# Shaping a nanobody against a MerR family regulator

The starting design is a nanobody (VHH) that lies across a largely helical surface of a MerR family transcriptional regulator from Oxalobacteraceae. The target sequence may represent a single domain of that protein. Nothing here is measured in a laboratory: every structure and every outcome is a computed prediction.

Target sequence: MNTDTTQWIILDDSSVCSAQHLIDVSGLSHAELERLIEAGTIVPVEQNAPPVTFSLRYVAIASTARRLRDDFELDVNGMVLALTLLRRIDEMEEQLAAARAQLGQITGTQA

Starting nanobody: QVQLVESGGGLVQPGRSLRLSCAASGYTISNKFVAWYRQAPGKQRELVASIENDGRQLYADSVKGRFTISRDNGKNTVYLQMNSLKPEDTAVYYCNVIFYDYWGQGTQVTVSS

Modelled complex:
């Protein structure tokens, strides 16, 4: 049994947070967070393992959702749509960057 | 394959400045949502600042007016300029690409006389 693996797993526990933590730091209401979870916009680490925890990256996502709600007067459905579209844009930007890199190799390496 | 590498931390006196860098490899950081977090000893990791795909910025109340997040797309790097540093800013600082679970290893900032 390797004790180093156990110590690493314990250190990784600091990368998750509770639903209450997300509410406290993001400025979303409890009801808004519940709706984002139900919509699959914010996904817990393990849905059937109480206590329910979330990757800490969701702090920034929840805070972004709150800012968008406030700036554009969105309801929850608007926040779900906005976050879905923003994630899709990120994915498409990565696909475009990869395609441009491959094209640059083709045009630069005609031998 | 995706790596984020934070740098620029160190030991500084109160009132001084530091500039942190988050350099990405295997991922294009331009026009992306990127955030800086920090974790002080014995405290939970907290959001410090984020920069959105169009350059809009969000700051925690505790750092507004002192810290500035920025991006250099040509260098695939996001920066956190930290002015007027206080002992309360002592922490490990991490960057994160917010739509993915990509984190750097962190860089230590210690503000102490």
């Amino acid at each position: 049994m390797n004790t180093d693996t156990t110590q690493w797993i314990i250190l990784d526990d600091s990368s998750v947070c509770s639903a209450q933590h997300l509410i406290d730091v993001s400025g979303l209401s409890h009801a808004e967070l519940e709706r984002l979870i139900e919509a699959g916009t914010i996904v817990p680490v393990e849905q059937n393992a109480p206590p329910v925890t979330f990757s800490l990256r969701y702090v920034a996502i929840a805070s972004t959702a709150r800012r968008l709600r406030d700036d554009f007067e969105l309801d929850v459905n608007g926040m779900v749509l906005a976050l879905t579209l923003l994630r899709r844009i990120d994915e498409m930007e990565e696909q475009l960057a990869a395609a441009r890199a491959q094209l640059g190799q083709i045009t630069g390496t005609q031998a | 394959q995706v790596q984020l590498v934070e740098s620029g931390g160190g030991l500084v006196q109160p009132g001084r400045s530091l500039r942190l860098s988050c350099a990405a490899s295997g991922y294009t950081i331009s026009n992306k949502f990127v955030a800086w977090y920090r974790q002080a000893p014995g405290k939970q990791r907290e959001l410090v600042a984020s920069i959105e795909n169009d350059g809009r910025q969000l700051y925690a109340d505790s750092v507004k007016g002192r810290f500035t997040i920025s991006r250099d797309n040509g260098k695939n790097t996001v920066y956190l300029q930290m002015n007027s540093l206080k002992p309360e800013d002592t922490a490990v600082y991490y960057c994160n690409v917010i739509f993915y679970d990509y984190w750097g290893q962190g860089t230590q900032v210690t503000v102490s006389s």

Residues are numbered sequentially along each chain, not by an antibody scheme. Two helical stretches of the target form most of the site. The first, from Leu56 to Arg67, has a mostly nonpolar middle with an arginine near each end. It meets the binder's CDR2 and CDR3, along with framework residues Tyr37, Arg45, Leu47 and Trp103. The second presents Leu86, Arg87 and the acidic Asp90 and Glu94 to CDR1 and CDR3.

Each trial edits the working design, the best so far, and is compared with it.

## The charged flanks and the CDR1 edge

In trial 1, the Arg56Ser variant makes an interaction that is predicted to gain strength over the starting design. The binder's Arg56, in CDR2, presses against the target's Arg67, bringing two positive charges together. Serine only grazes that arginine, which probably relieves the repulsion. Elsewhere the binder's Lys32 gains contact with the target's Glu93, and its Asn53 and Phe33 backbone form hydrogen bonds to Asp90, although Phe33 leaves Leu86. Arg56Ser enters the working design.

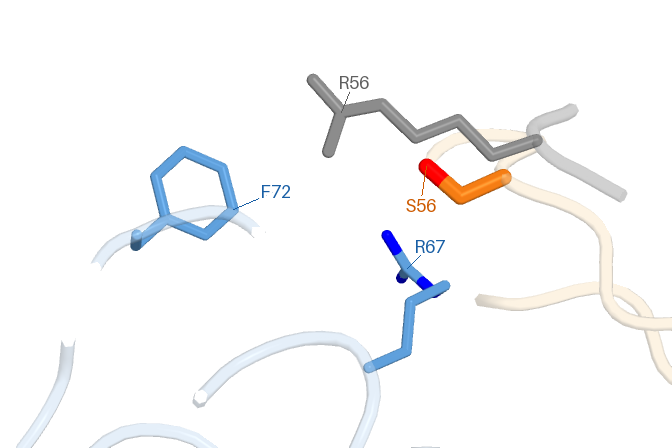
Arg56Ser beside the target's Arg67 and Phe72, with the old side chain gray, the new one orange and target residues blue. Only one of the repeated predictions is pictured each time, with dashes for its possible hydrogen bonds; the description keeps to bonds found in a majority of the models.

In trial 2, Asp101Lys is a large step backward in predicted binding. The CDR3 aspartate hydrogen-bonds to the target's Ser55 and forms a salt bridge with Arg57. Lysine makes neither interaction and hardly reaches Arg57. The binder shifts, losing among other contacts the salt bridge from its Lys32 to the target's Glu94. Removing the arginine's acidic partner, and putting a like charge in its place, is the likely cause. Asp101 stays.

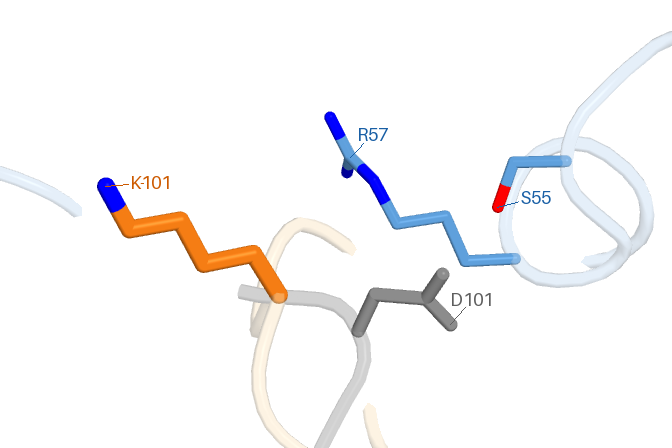
Asp101Lys with the target's Ser55 and Arg57.

After Asn53Phe/Asp101Tyr, in trial 3, the binder is expected to bind far more loosely. No reliable placement emerges, so only the old contacts can guide us. Asn53, in CDR2, lies against the target's Leu86 and Ile89 and hydrogen-bonds to Asp90. Phenylalanine cannot make that bond, and tyrosine cannot replace the charge of Asp101. The result agrees with a need for an acid at binder position 101, but either ring could be responsible. Neither edit is kept.

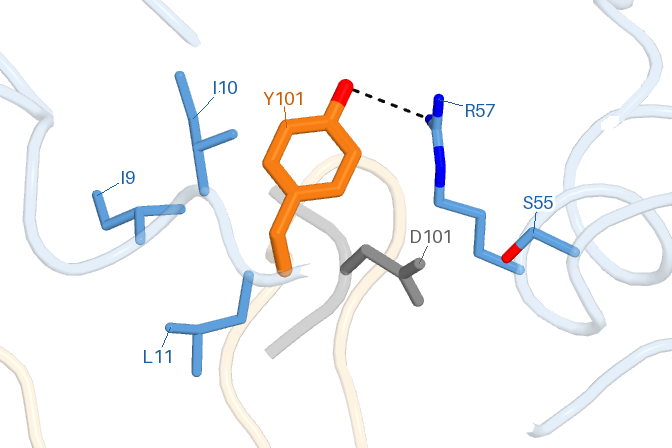
Asp101Tyr with the target's Ser55, Arg57 and the Ile9 to Leu11 segment.

Asn31Asp/Phe33Tyr, trial 4, deserves a look because it sharply impairs predicted binding. In CDR1, Asn31 brushes the target's Ile89, Asp90 and Glu93, while Phe33 rests on Thr64. The variant has no dependable modelled arrangement. Aspartate may be repelled by the target's acids, or the tyrosine hydroxyl may fit poorly, and the pair cannot separate these possibilities. Both are dropped.

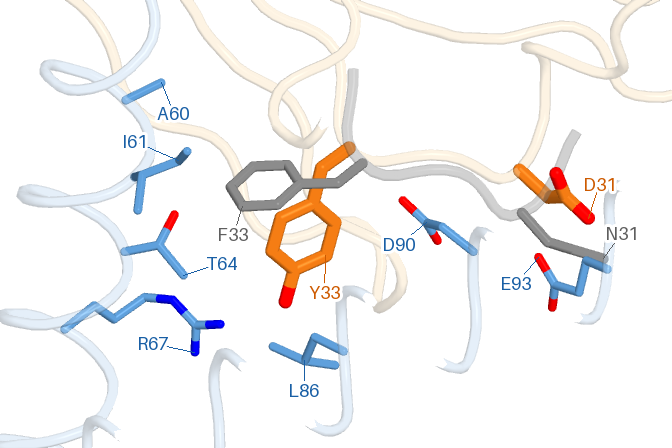
Asn31Asp/Phe33Tyr amid target residues including Thr64, Leu86, Asp90 and Glu93.

## The face from Arg57 to Arg67 and its neighbors

In the Ile98Pro variant of trial 5, the modelled interaction is strengthened. Proline at this CDR3 position does what isoleucine does, covering the target's Ala60 and Ile61 while its backbone hydrogen-bonds to Arg57. The gains lie nearby: the binder's Phe33 now also settles on Ala60 and Ile61, and Trp103 on Arg57. The compact, rigid proline may steady the loop and leave room for these aromatic rings. Ile98Pro is carried forward.

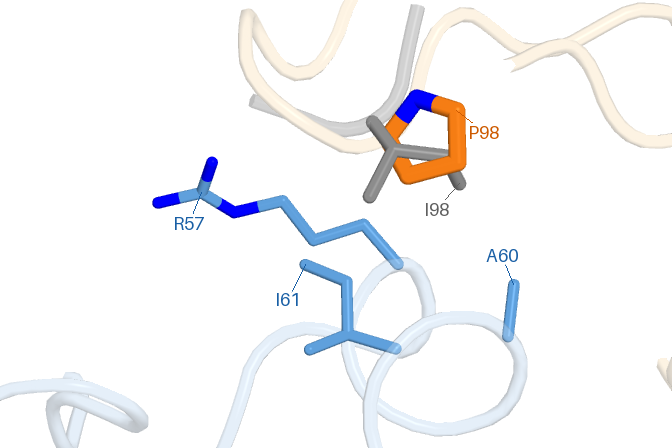
Ile98Pro with the target's Arg57, Ala60 and Ile61.

In trial 6, the Glu52Thr/Leu58Phe interaction keeps roughly the predicted strength of the working design. Both sites are in CDR2. Glu52 hydrogen-bonds to the target's Thr64 and pairs with Arg67, whereas threonine only skims them. Phenylalanine retains Leu58's contact with the target's Ser63 but not with Arg67. The binder's Tyr37 and Trp103 also lose some packing. The Glu52 salt bridge therefore seems dispensable, at least in this combination. The working design is unchanged.

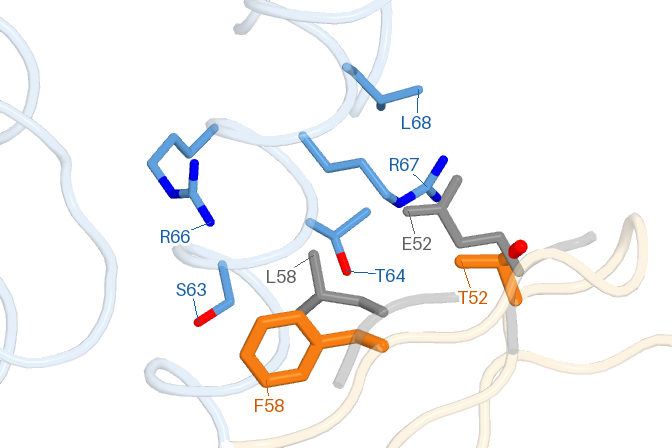
Glu52Thr/Leu58Phe near the target's Ser63, Thr64 and Arg67.

In trial 7, Pro98Glu/Phe99Tyr is a major setback for predicted binding, and the binder cannot be placed with confidence. Glutamate would bring a charge onto the target's nonpolar Ala60 and Ile61. Tyrosine would add a hydroxyl where Phe99, also in CDR3, nestles among Ile61, Leu86, Arg87 and Asp90. Burying either polar group could be costly, and neither can be singled out. Both edits are discarded.

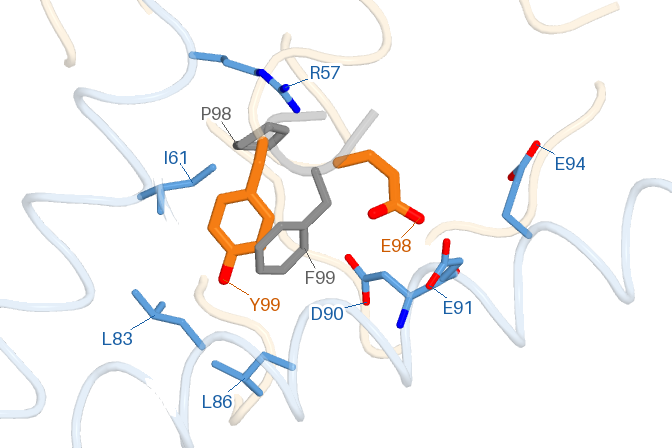
Pro98Glu/Phe99Tyr laid onto the earlier design's pose, near the target's Arg57, Ile61, Leu86 and Asp90.

After Glu52Arg, in trial 8, the binder is predicted to hold much more loosely. The glutamate's links to the target's Thr64 and Arg67 give way to no convincing complex at all. Since threonine is tolerated here in trial 6, losing the acid is unlikely to be the whole explanation. More probably a long, positive side chain crowds the site and repels Arg67. The edit is not kept.

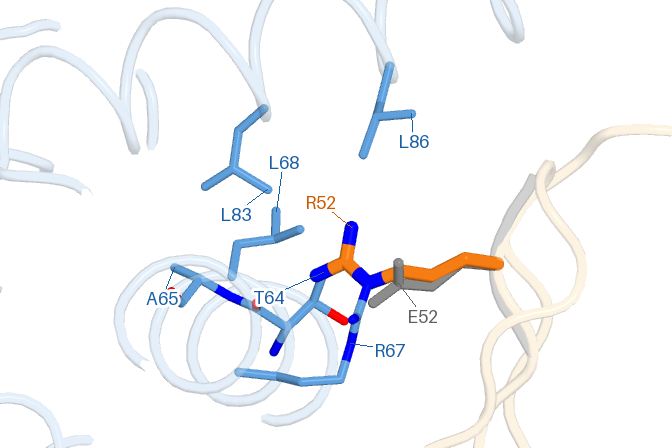
Glu52Arg laid onto the earlier design's pose, with target residues including Thr64, Arg67 and Leu86.

Glu52Leu/Phe99Trp, trial 9, merits attention because it improves predicted binding. Leucine gives up the glutamate's hydrogen bond and salt bridge but still lies on the target's Thr64. Tryptophan keeps all of Phe99's contacts, including a backbone hydrogen bond to the target's Arg57, and reaches Leu83 as well. New hydrogen bonds join the binder's Arg45 to the target's Ser14, and the binder's Gln57 backbone to Arg67. Fuller packing between the helices is a plausible reason for the gain, but neither edit is tested alone. Both join the working design.

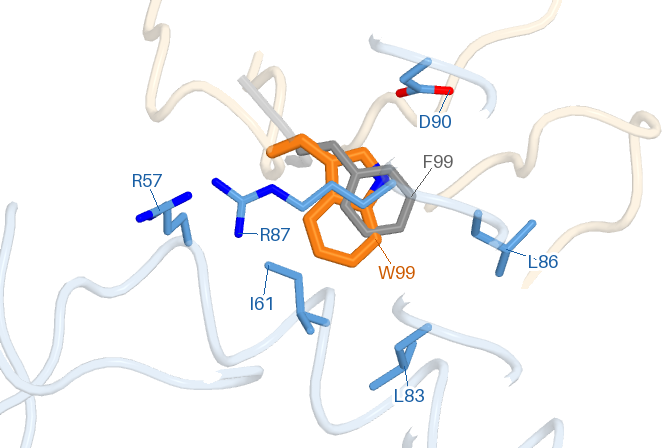
Phe99Trp among the target's Arg57, Ile61, Leu83, Leu86, Arg87 and Asp90.

## Around the acidic helix and the space beside it

In the Tyr27Thr/Asn96Tyr variant of trial 10, the computed interaction is greatly weakened, with no trustworthy binding position. Tyr27, in CDR1, leans on the target's Glu94, and Asn96, in CDR3, lightly touches Arg57. Threonine may be too short to keep the first contact, or tyrosine too bulky for the second site. The old contacts do not settle which matters. Both edits are set aside.

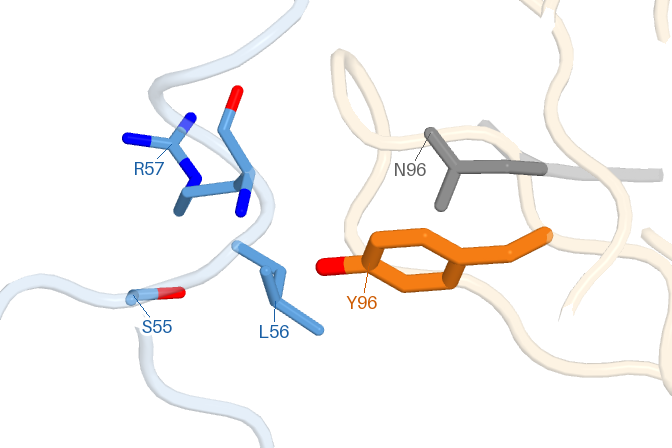
Asn96Tyr with the target's Ser55, Leu56 and Arg57.

In trial 11, the Asn31Arg interaction is predicted to stay about as strong as that of the working design. Where asparagine scarcely meets the target's Asp90 and Glu93, arginine forms a salt bridge with Glu93. It also approaches the target's positive Arg100, and the binder's Arg45 loses its bond to Ser14. Attraction and repulsion may cancel, a reminder to inspect everything a long charged side chain can reach. Asn31 stays.

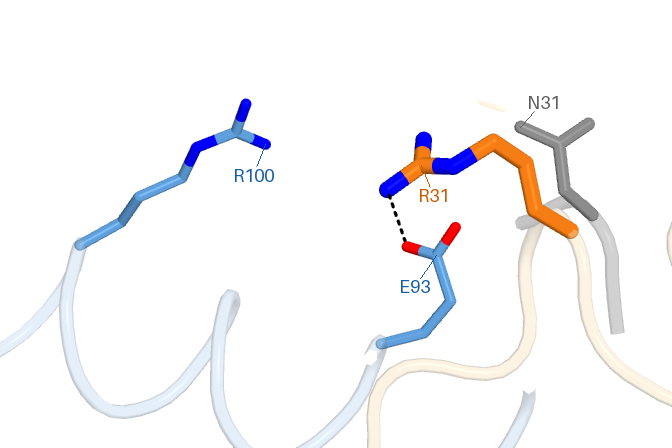
Asn31Arg with the target's Glu93 and Arg100.

In trial 12, Asn53Leu is neither a clear gain nor a clear loss in predicted binding. It trades the hydrogen bond to the target's Asp90 for nonpolar contact with Leu86 and Ile89. The binder's Trp99 picks up a hydrogen bond to Asp90, while Arg45 again loses Ser14. The exchange appears to be even, and it is not adopted.

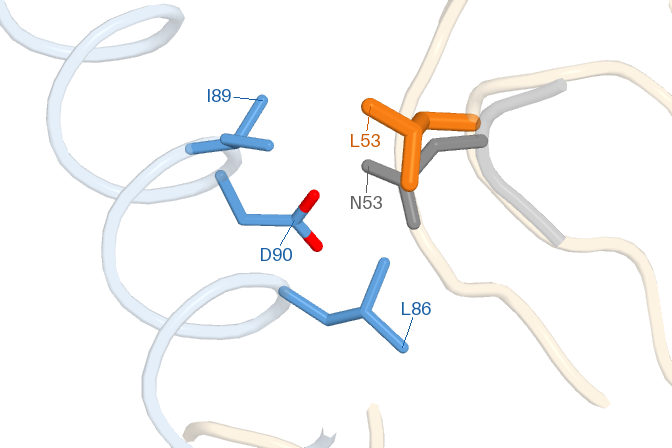
Asn53Leu with the target's Leu86, Ile89 and Asp90.

After Asn53Val, in trial 13, the binder is expected to bind much as before. Valine also forfeits the bond to the target's Asp90 and, being shorter than leucine, packs only against Ile89. The bond from the binder's Arg45 to Ser14 is lost once more. Position 53 seems to border both polar and nonpolar surface, so a modest side chain of either kind can serve. Asn53 remains.

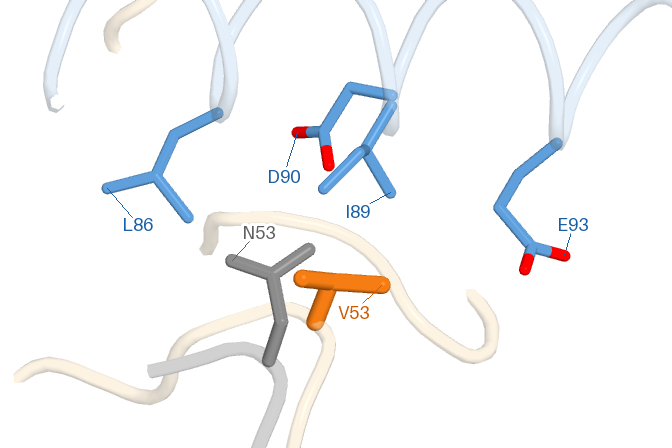
Asn53Val with the target's Leu86, Ile89, Asp90 and Glu93.

Phe33Val, trial 14, is worth examining because it severely impairs predicted binding. The phenylalanine ring covers the target's Ala60 and Ile61, whereas valine leaves both and makes only a glancing contact with Asp90. The binder's Trp99 also loses its hold on Leu86. The ring probably both fills space and supports neighboring packing, which nonpolar character alone cannot do. Phe33 is retained.

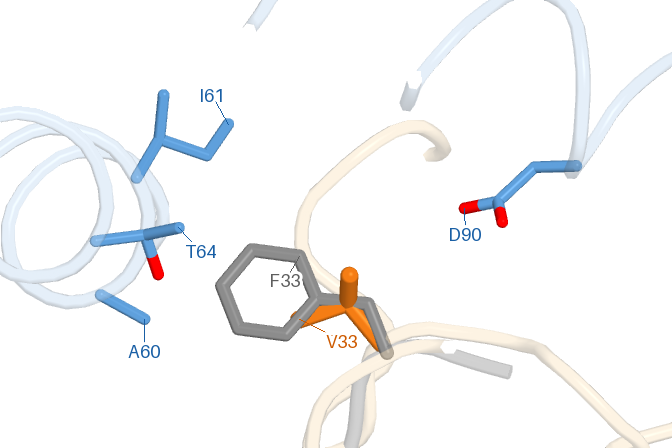
Phe33Val with the target's Ala60, Ile61, Thr64 and Asp90.

In the Trp99Met variant of trial 15, the predicted interaction is much weakened. Tryptophan spans the target's Ile61 on one helix and Leu83, Leu86, Arg87 and Asp90 on the other. With methionine, the binder finds no well-defined position. Methionine is nonpolar too, but its slender, flexible chain presumably cannot bridge the helices as a broad ring does. Trp99 stays.

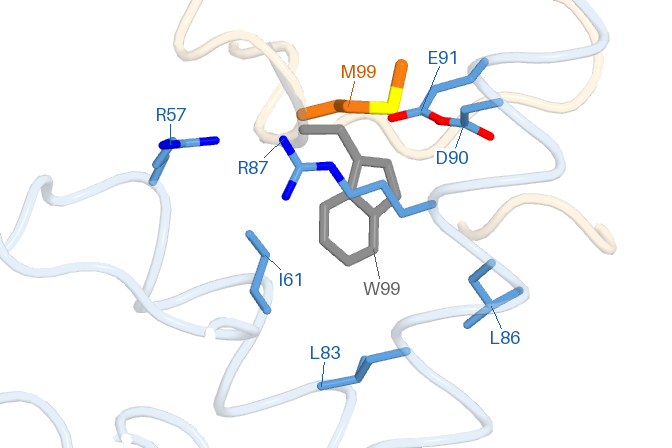
Trp99Met laid onto the earlier design's pose, among target residues including Ile61, Leu83, Leu86 and Asp90.

In trial 16, the Tyr27Trp/Tyr100His interaction roughly matches the working design in predicted strength. Tryptophan keeps the contact with the target's Glu94 and adds a hydrogen bond to it. In CDR3, histidine replaces a marginally engaged tyrosine, hydrogen-bonding to Asp90 and lying against Asp90 and Glu94. However, the binder's Lys32 and Asn53 lose contacts with Asp90, and Tyr37 loses a bond to the target's Arg57 backbone. The new contacts seem to replace old ones without adding to them. Neither edit is adopted.

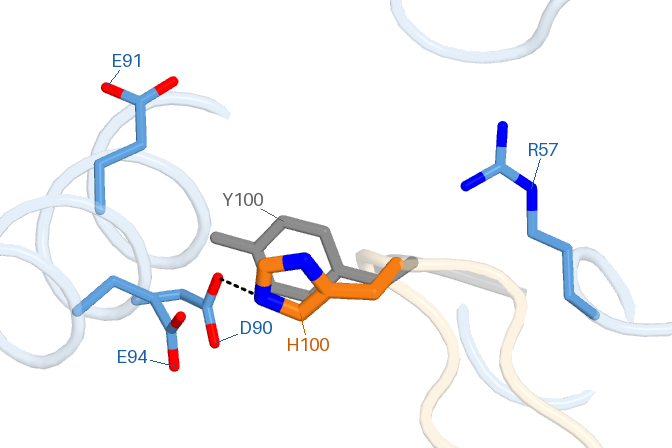
Tyr100His with the target's Arg57, Asp90, Glu91 and Glu94.

In trial 17, Trp99Gln is a long step backward in predicted binding, and no credible complex results. Glutamine removes the ring and would place a polar amide beside the target's Ile61, Leu83 and Leu86. Together with methionine, it suggests that this site needs aromatic bulk, which the polar edge at Arg87 and Asp90 does not make up for. The edit is discarded.

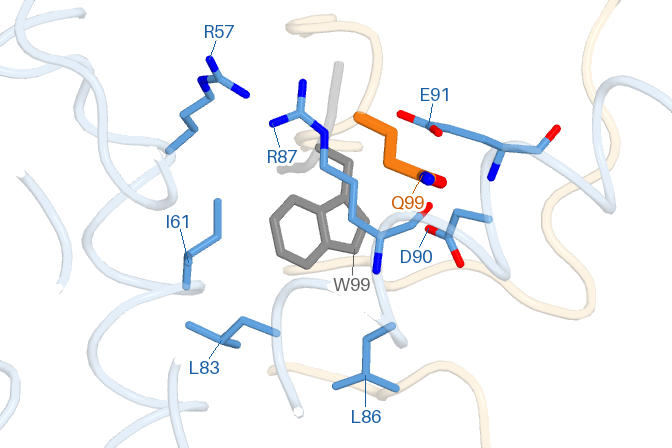
Trp99Gln laid onto the earlier design's pose, among target residues including Ile61, Leu86, Arg87 and Asp90.

After Phe33Ile/Ala35Gly, in trial 18, the binder is predicted to grip far less tightly. Isoleucine still covers the target's Ala60 and Ile61 and also meets Thr64, while glycine loses alanine's faint contact with Ala60. The binder's Tyr37 loses packing on Val59 and a bond to the Ala60 backbone. Its Lys32 exchanges a salt bridge to Glu94 for bridges to Asp90 and Glu93, and Tyr27 gains a bond to Asp90. These contacts do not readily explain so large a fall, and the two CDR1 edits cannot be judged separately. Neither is kept.

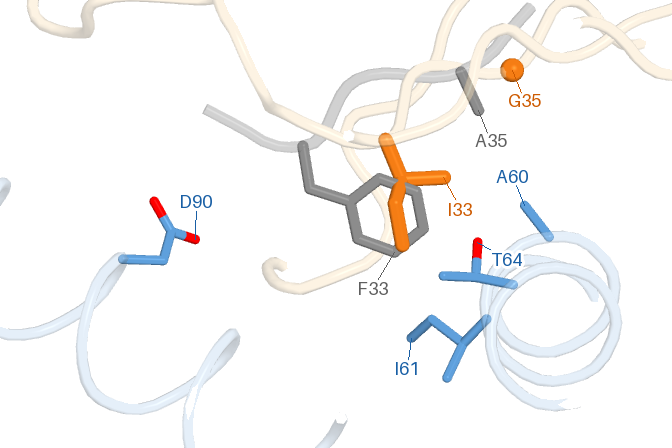
Phe33Ile/Ala35Gly with the target's Ala60, Ile61, Thr64 and Asp90.

## What the target asks of a binder

The best design overall is Glu52Leu/Arg56Ser/Ile98Pro/Phe99Trp. It has a confidently modelled interface and is predicted to bind far better than the starting nanobody.

Final nanobody: QVQLVESGGGLVQPGRSLRLSCAASGYTISNKFVAWYRQAPGKQRELVASILNDGSQLYADSVKGRFTISRDNGKNTVYLQMNSLKPEDTAVYYCNVPWYDYWGQGTQVTVSS

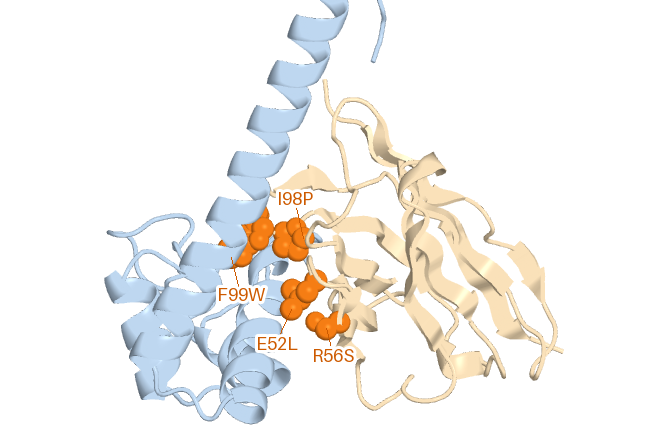
The whole final complex, with the target pale blue, the binder pale orange and the side chains that differ from the start as orange spheres.

The predictions favor a closely fitted nonpolar center. Binder position 99 needs a large aromatic side chain between the target's Ile61 and Leu86, with tryptophan also reaching Leu83. Phenylalanine at binder position 33 and proline at 98 share the target's Ala60 and Ile61. The binder's framework residues Tyr37, Arg45, Leu47 and Trp103, never varied here, extend the interface over the target's Leu56 to Ala60.

At the flanks, the predictions favor an acid at binder position 101, beside the target's Ser55 and Arg57, and a small neutral residue at 56. Position 52 can do without its acid, and holds leucine in the best design. Along the target's acidic helix, the binder's Tyr27, Thr28 and Lys32 engage Glu94, while position 53 accepts asparagine, leucine or valine. Extra polar contacts on this side bring no clear predicted gain.

The changes to avoid, by these predictions, are positive charges facing the target's Arg57 or Arg67, and the replacement of the binder's rings at 33 and 99 with smaller, nonaromatic side chains.